The target is a putative two-component regulator from Campylobacter sputorum, possibly a single domain of it.

Target sequence: MSLNEHKLLWLFIHNIDKIVSYDMINEYVYFGKDTQKSSIHNAITRLKKSLGDIDIINIPSIGYTLKKYKE

Starting nanobody, numbered sequentially along the chain: QVQLQESGGGLVQAGGSLRLSCAASGGINSRYMVGWFRQAPGKEREFVAASFWGRDRTYYADSVRGRFTISRDNAKNTVYLEMNSLKPEDTAVYYCAAARVDDDNDDPYAIWDFWGQGTQVTVSS

A model of the two together, with the target as the first chain:
């Protein structure tokens, strides 16, 4: 698991059922750098693979949320 | 084309309750997420709540979690926002919006393309 994937996991775990905005991801994981949404998406996809199919959902234009339980 | 119409706004005392409705037409289906946004005077529009049109998954902004409930009535093609324990800071124009999402619900370029005209909610102290 890369450093950015580890930071992303930490961010989601501490915000279960809350919305993690694109701004929060850029600030915490990417040091405030302007990061393409596709790069963020790819990092989340890799994180889902590593963690055995966890329930991370995109809220369009807003960010992502990790649900405690899969539906 | 998807069309959305809000209703149910009004004046309510702090601590009170109100239910907003969003009637959807024009081909909305399980490929859509429907949600509520709000905009207070002098502030940017903010996300309130969202649900998939065809699934029982709901999402809430932190500021409304536990007080607001999003639900839907498939027979009426209508999404509701039940607002309880209302506070003066909930005063805003509330907008219904829809976004087309893919099967995995992780398209990073999905946007809220369809918007209603808004309904005013005013919470007096």
């Amino acid at each position: 698991m890369s450093l950015n994937e580890h930071k992303l996991l930490w961010l989601f775990i501490h915000n279960i059922d809350k919305i993690v905005s694109y701004d929060m991801i850029n600030e915490y994981v990417y040091f405030g750098k302007d990061t393409q949404k596709s790069s963020i998406h790819n990092a989340i996809t890799r994180l889902k693979k590593s963690l055995g199919d966890i329930d991370i959902i995109n809220i369009p234009s807003i960010g992502y949320t990790l649900k405690k339980y899969k539906e | 084309q998807v069309q959305l119409q809000e209703s149910g706004g009004g004046l309510v005392q702090a601590g009170g309750s109100l239910r907003l409705s969003c009637a959807a037409s024009g081909g909305i289906n399980s490929r859509y997420m429907v949600g509520w946004f709000r905009q207070a005077p002098g502030k940017e529009r903010e996300f309130v709540a969202a649900s998939f049109w065809g699934r029982d998954r709901t999402y809430y902004a932190d500021s409304v979690r536990g007080r607001f409930t999003i639900s839907r009535d498939n027979a009426k093609n209508t999404v509701y926002l039940e607002m309880n324990s209302l506070k003066p800071e909930d005063t805003a124009v509330y907008y219904c919006a829809a976004a087309r999402v893919d099967d995995d619900n992780d398209d990073p370029y999905a946007i809220w393309d369809f918007w209603g005209q808004g309904t005013q909610v005013t919470v007096s102290s």

All structures here are computed rather than measured, so every effect on binding is a prediction.

The first variant combines Y59D in CDR2 with P108R in CDR3. The binder's Tyr59 lies against target Ile57, Ile59, Thr65 and Lys67, while its Pro108 rests on target Lys37 and His41. The pair is predicted to weaken binding, and the complex cannot be modeled reliably. A charge beside the isoleucines, or an arginine near a lysine, could each be responsible.

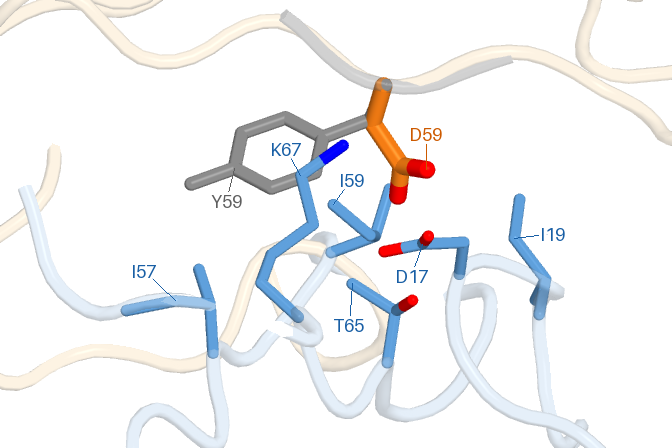
Y59D overlaid on the earlier pose near target Ile57, Ile59, Thr65 and Lys67, with the old side chain gray, the new one orange and target residues blue. Each close-up shows one of several predicted models, with close polar atoms joined by dashes; the text follows the consensus of the predictions, so the two can differ.

Next, Y59K replaces the same tyrosine, and W112Q replaces a CDR3 tryptophan that covers target Pro60 and hydrogen-bonds to its backbone. This is expected to hurt, with no dependable pose emerging. Both substitutions remove an aromatic ring from a nonpolar contact, and their effects cannot be separated.

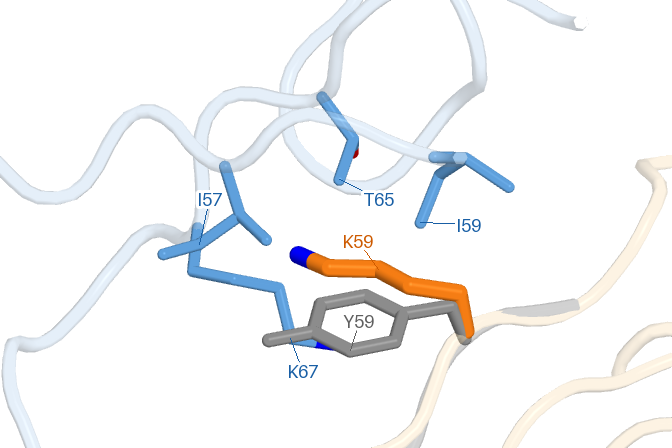
Y59K overlaid on the earlier pose, with target Ile57, Ile59, Thr65 and Lys67.

D107L changes a CDR3 aspartate that only grazes target Asn58. Binding is predicted to weaken, and the pose becomes uncertain. So small a contact does not explain the loss; perhaps the aspartate helps shape the loop.

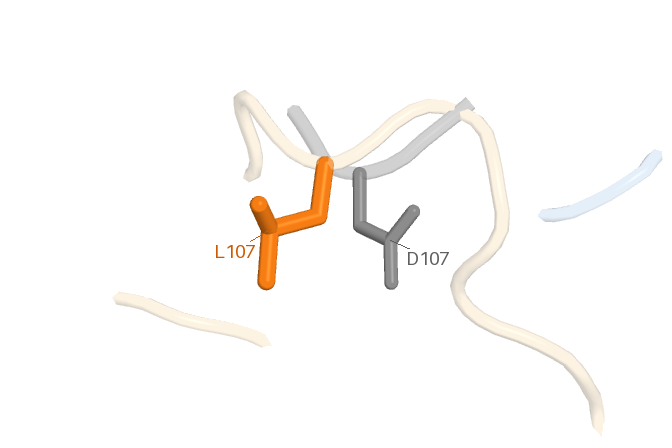
D107L, with no target residue near enough to draw.

D56N neutralizes a CDR2 aspartate that brushes target Glu71, while W112Y puts a smaller aromatic in place of the tryptophan on target Pro60. Together they are expected to hurt, again leaving no trustworthy pose. Tyrosine may be unable to reproduce the indole's packing and hydrogen bond, though this variant does not isolate it.

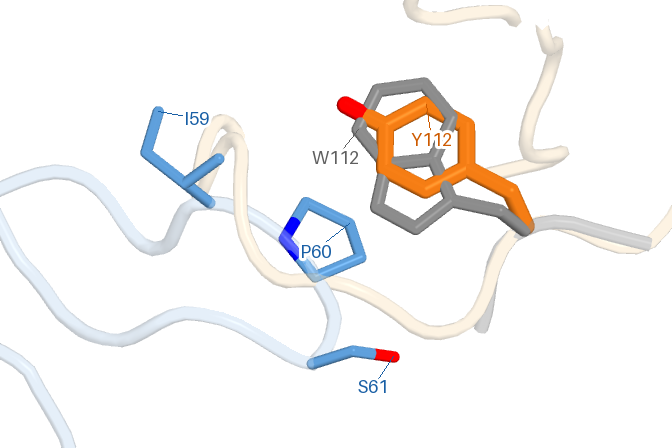
W112Y overlaid on the earlier pose, with target Ile59, Pro60 and Ser61.

F52Y in CDR2 and D103L in CDR3 alter residues that have no consistent contact with the target. The variant is predicted to strengthen binding and becomes the best design so far. The binder's Tyr52 now packs against target Ile57, Leu103 stays out of contact, and Asp106 loses its packing and backbone hydrogen bond with target His41. The added packing may contribute, but so may the removal of a charge from an acidic loop.

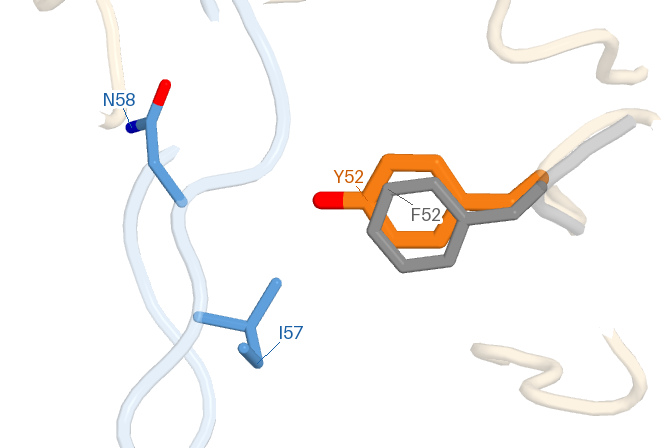
F52Y, with target Ile57 and Asn58.

On this background, D56N is paired with W112R. The binder's Asp56 now makes no lasting contact, whereas Trp112 still holds target Pro60. A large weakening of binding is predicted, and the binder cannot be placed with confidence. A flexible, charged arginine is probably a poor replacement for a flat ring against proline.

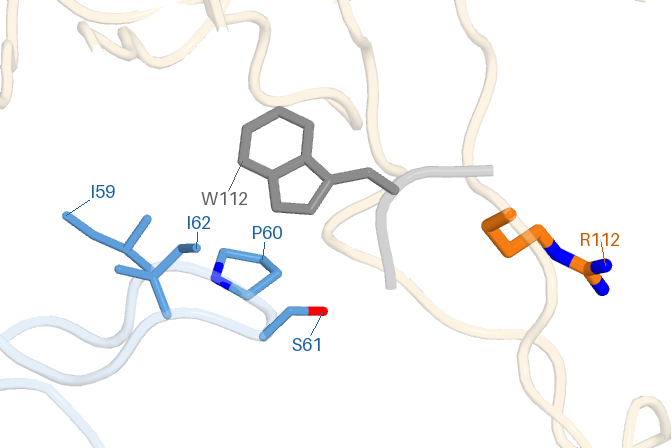
W112R overlaid on the earlier pose, with target Ile59, Pro60, Ser61 and Ile62.

D56N is then made alone, at the same noncontacting aspartate. Predicted binding is essentially unchanged, and the substitution is not kept. The asparagine merely skims target Glu71. Its neutrality points to the replacement of Trp112 as the cause of the preceding loss, and probably of the loss with W112Y too.

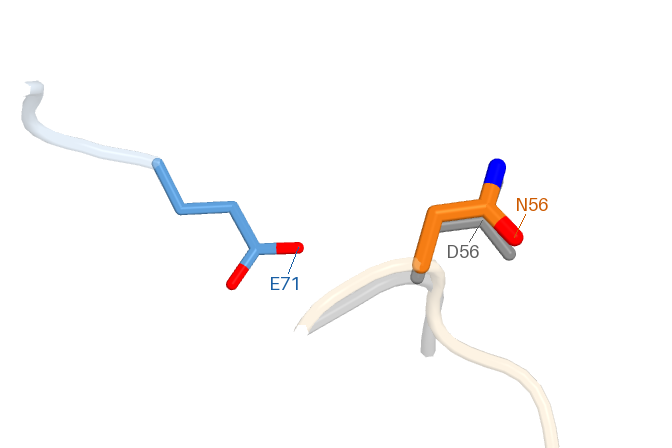
D56N, with target Glu71.

D107K reverses the charge of the aspartate near target Asn58, and A110L enlarges a CDR3 alanine that sits on target Pro60. The combination is expected to hurt badly, and yields no reliable pose. Leucine may be too bulky for the alanine's niche, although losing Asp107 was already unfavorable by itself.

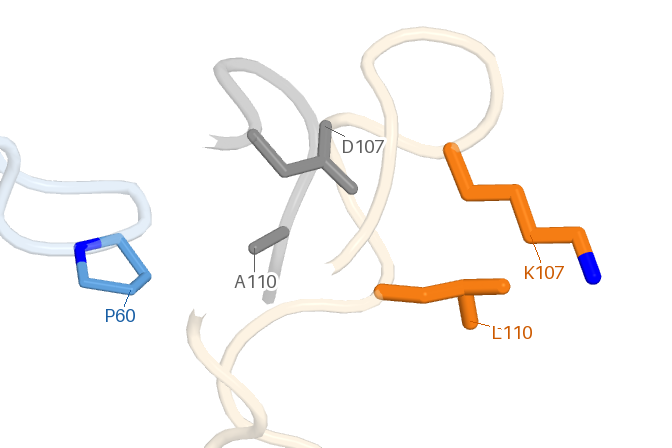
A110L and D107K overlaid on the earlier pose, with target Pro60.

R55K changes a CDR2 arginine with no persistent target contact, and P108E replaces the proline against target Lys37 and His41. These are predicted to weaken binding, with the pose left in doubt. Glutamate might seem suited to those neighbors, but both charged replacements of Pro108 occur in poorer variants. The ring's packing or rigidity may matter, though neither replacement is tested alone.

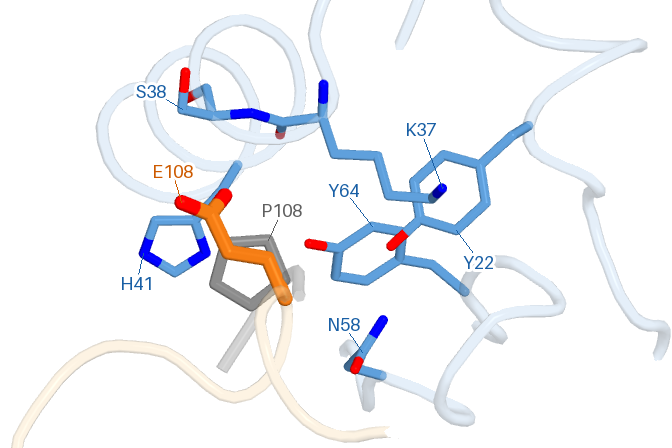
P108E, with target residues including Lys37, Ser38 and His41.

R57S shortens a CDR2 arginine that forms salt bridges with target Asp55 and Glu71, but also lies against the like-charged target Lys67. The substitution is expected to help and is carried forward. Serine makes only light contact with Glu71, while the binder's Arg55 takes over the salt bridge to Asp55 and packs on target Ile57. The likely benefit is relief of repulsion, with a neighbor preserving part of the charge pairing.

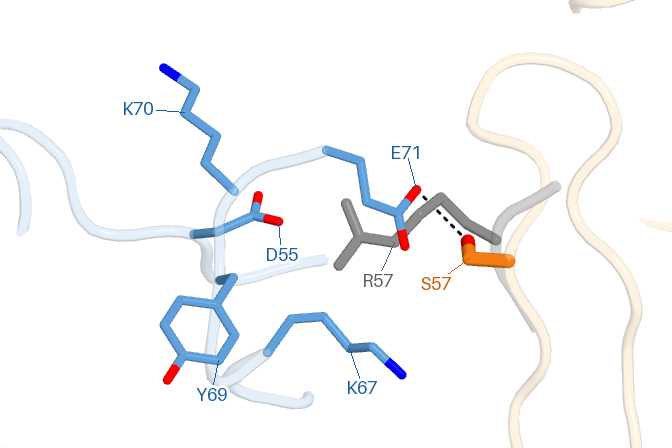
R57S, with target residues including Asp55, Lys67 and Glu71.

Y59F removes the hydroxyl from the binder's tyrosine, which at this stage contacts target Ile59, Thr65 and Lys67. Stronger binding is predicted, making this the best design so far. Phenylalanine packs on target Ile57, Ile59 and Thr65 and no longer on Lys67, and the binder's Arg55 shifts from Ile57 to target Glu71. A wholly nonpolar ring seems to suit the two isoleucines better.

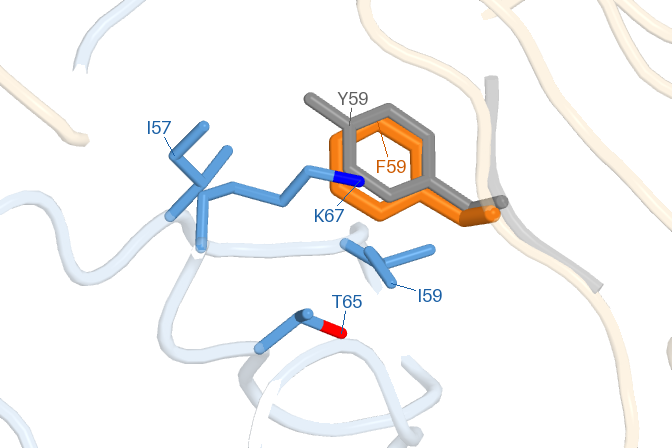
Y59F, with target Ile57, Ile59, Thr65 and Lys67.

I111K puts a charge in place of a CDR3 isoleucine that scarcely reaches target Pro60. It is expected to make little difference and is not retained. The lysine brushes target Pro60 and Ser61, and the binder's Met33 gains packing on Pro60. This position is probably exposed enough to accept either side chain.

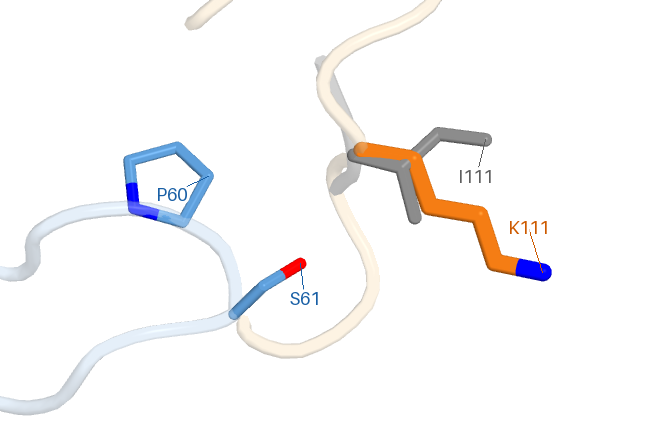
I111K, with target Pro60 and Ser61.

D106L replaces a CDR3 aspartate now only loosely in touch with target His41, Lys48 and Asn58. The substitution is predicted to weaken binding sharply. Leucine retains just a glancing contact with His41, and the binder's Tyr109 loses its hydrogen bonds to target Ser38. The aspartate may both complement the nearby lysine and hold the loop in position for Tyr109.

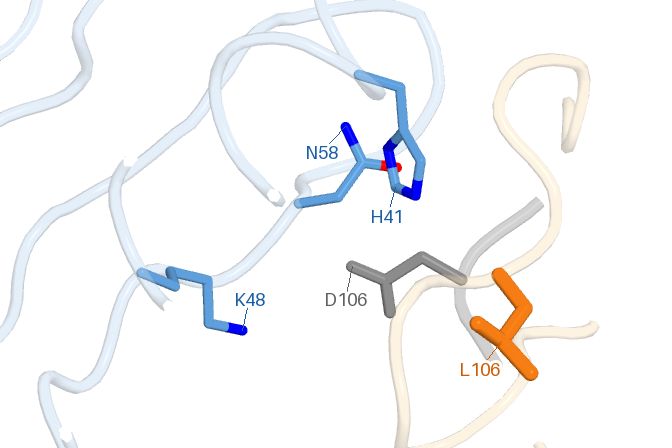
D106L, with target His41, Lys48 and Asn58.

R31S removes a CDR1 arginine that stays clear of the target, and Y52R replaces the tyrosine packed on target Ile57. The pair is expected to help, and both are carried forward. Neither new residue makes a stable contact, and the binder's Pro108 loses its packing on target Ser38. The contacts do not explain the gain, but the ring at position 52 appears dispensable.

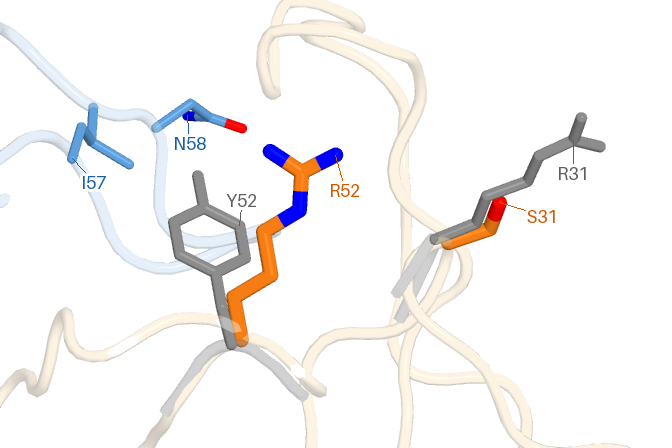
Y52R and R31S, with target Ile57 and Asn58.

F59Y restores the hydroxyl to the ring on target Ile57, Ile59 and Thr65. It comes with Y109D, which replaces the CDR3 tyrosine that packs on target Lys37 and Ser38 and hydrogen-bonds to the serine. Predicted binding is much weaker. The binder's Tyr59 keeps the ring's contacts and adds target Lys67, and Asp62 gains target Lys18, but Asp109 disengages and Val101 leaves target Pro60. Losing Tyr109 plausibly compounds the return to a less favored residue at 59.

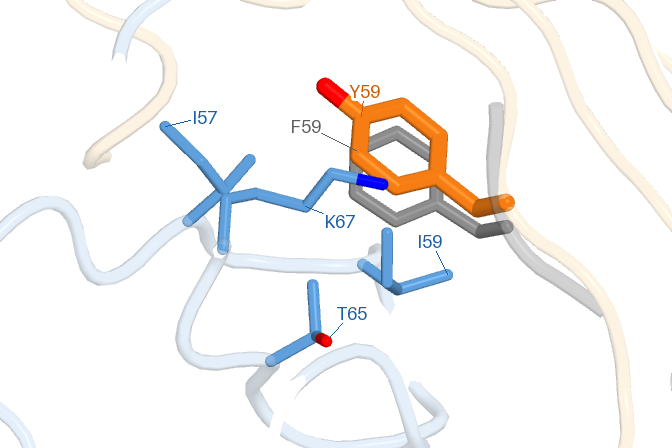
F59Y, with target Ile57, Ile59, Thr65 and Lys67.

D107Q and A110P alter the aspartate at the edge of target Asn58 and the alanine on target Pro60. They are expected to hurt considerably. The new proline still packs on Pro60, but the glutamine has no regular contact and the binder's Pro108 slips off target Lys37. Either substitution could distort CDR3.

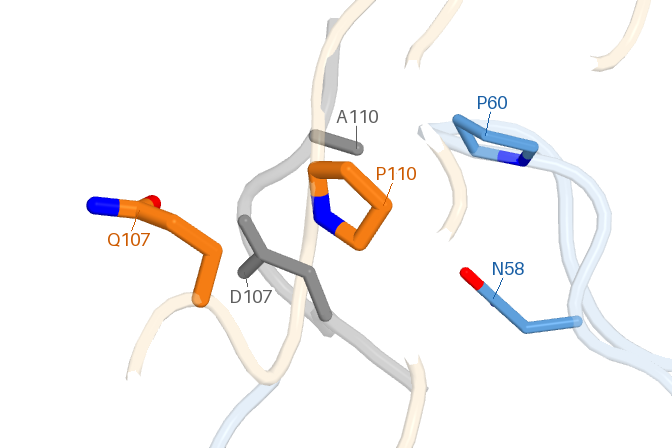
A110P and D107Q, with target Asn58 and Pro60.

F59E puts a carboxylate in place of the ring against target Ile57, Ile59 and Thr65. This is predicted to weaken binding greatly. The glutamate hydrogen-bonds to Thr65 and forms a salt bridge with target Lys67, yet loses Ile57. Those polar contacts apparently cannot repay the loss of aromatic packing, consistent with the earlier aspartate and lysine variants.

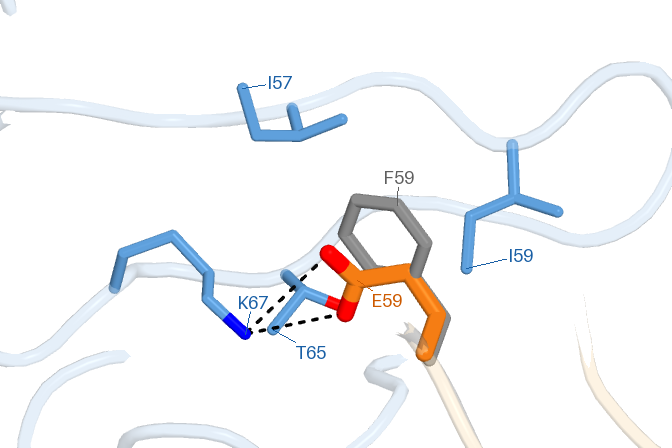
F59E, with target Ile57, Ile59, Thr65 and Lys67.

D107P places a proline at the aspartate that lightly contacts target Asn58. It is expected to hurt. The light contact persists, but the binder's Tyr109 no longer packs on target Lys37. Since leucine was also unfavorable alone, Asp107 probably supports the loop's conformation.

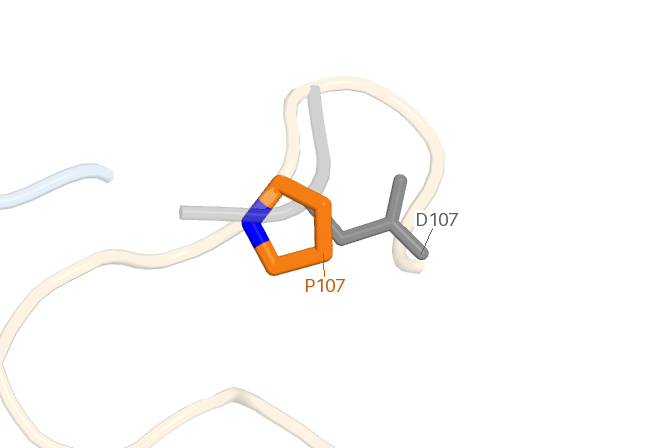
D107P, with no target residue close enough to show.

The best design overall carries R31S, F52R, R57S, Y59F and D103L relative to the start. It is predicted to bind much more strongly, and its interface is modeled with confidence.

Final sequence: QVQLQESGGGLVQAGGSLRLSCAASGGINSSYMVGWFRQAPGKEREFVAASRWGRDSTFYADSVRGRFTISRDNAKNTVYLEMNSLKPEDTAVYYCAAARVDLDNDDPYAIWDFWGQGTQVTVSS

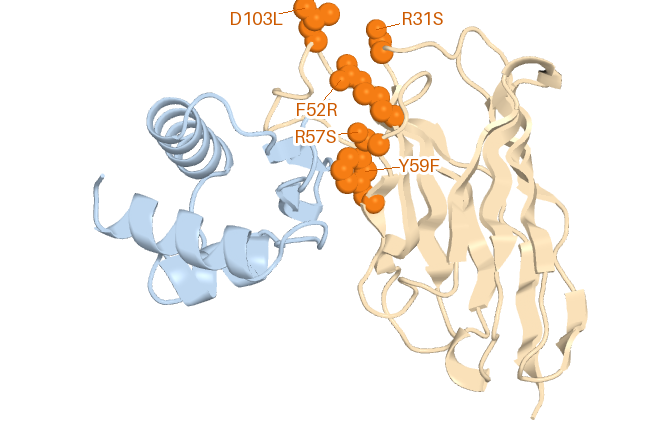
The final complex, with the target pale blue, the binder pale orange and side chains that differ from the start as orange spheres.

The predictions favor a binder that covers the nonpolar surface formed by target Ile57, Ile59, Pro60 and Ile62. At binder position 59, phenylalanine is preferred to tyrosine, and charge is best avoided even when it offers a salt bridge. Target Pro60 appears to want the binder's Trp112, with its packing and hydrogen bond, and probably a small residue such as Ala110. The binder's Met33, Phe37 and Phe47 also cover this surface, though they are never varied.

Against the target helix bearing Lys37, Ser38 and His41, the predictions favor keeping the binder's Pro108 and Tyr109, along with Asp106 and Asp107, which matter more than their sparse contacts suggest. Near target Lys67, a small polar serine at binder position 57 is preferred to arginine. Binder positions 56 and 111 tolerate the substitutions tried, whereas stripping the interface's aromatic rings at 59, 109 or 112, or replacing those two CDR3 aspartates, is expected to hurt.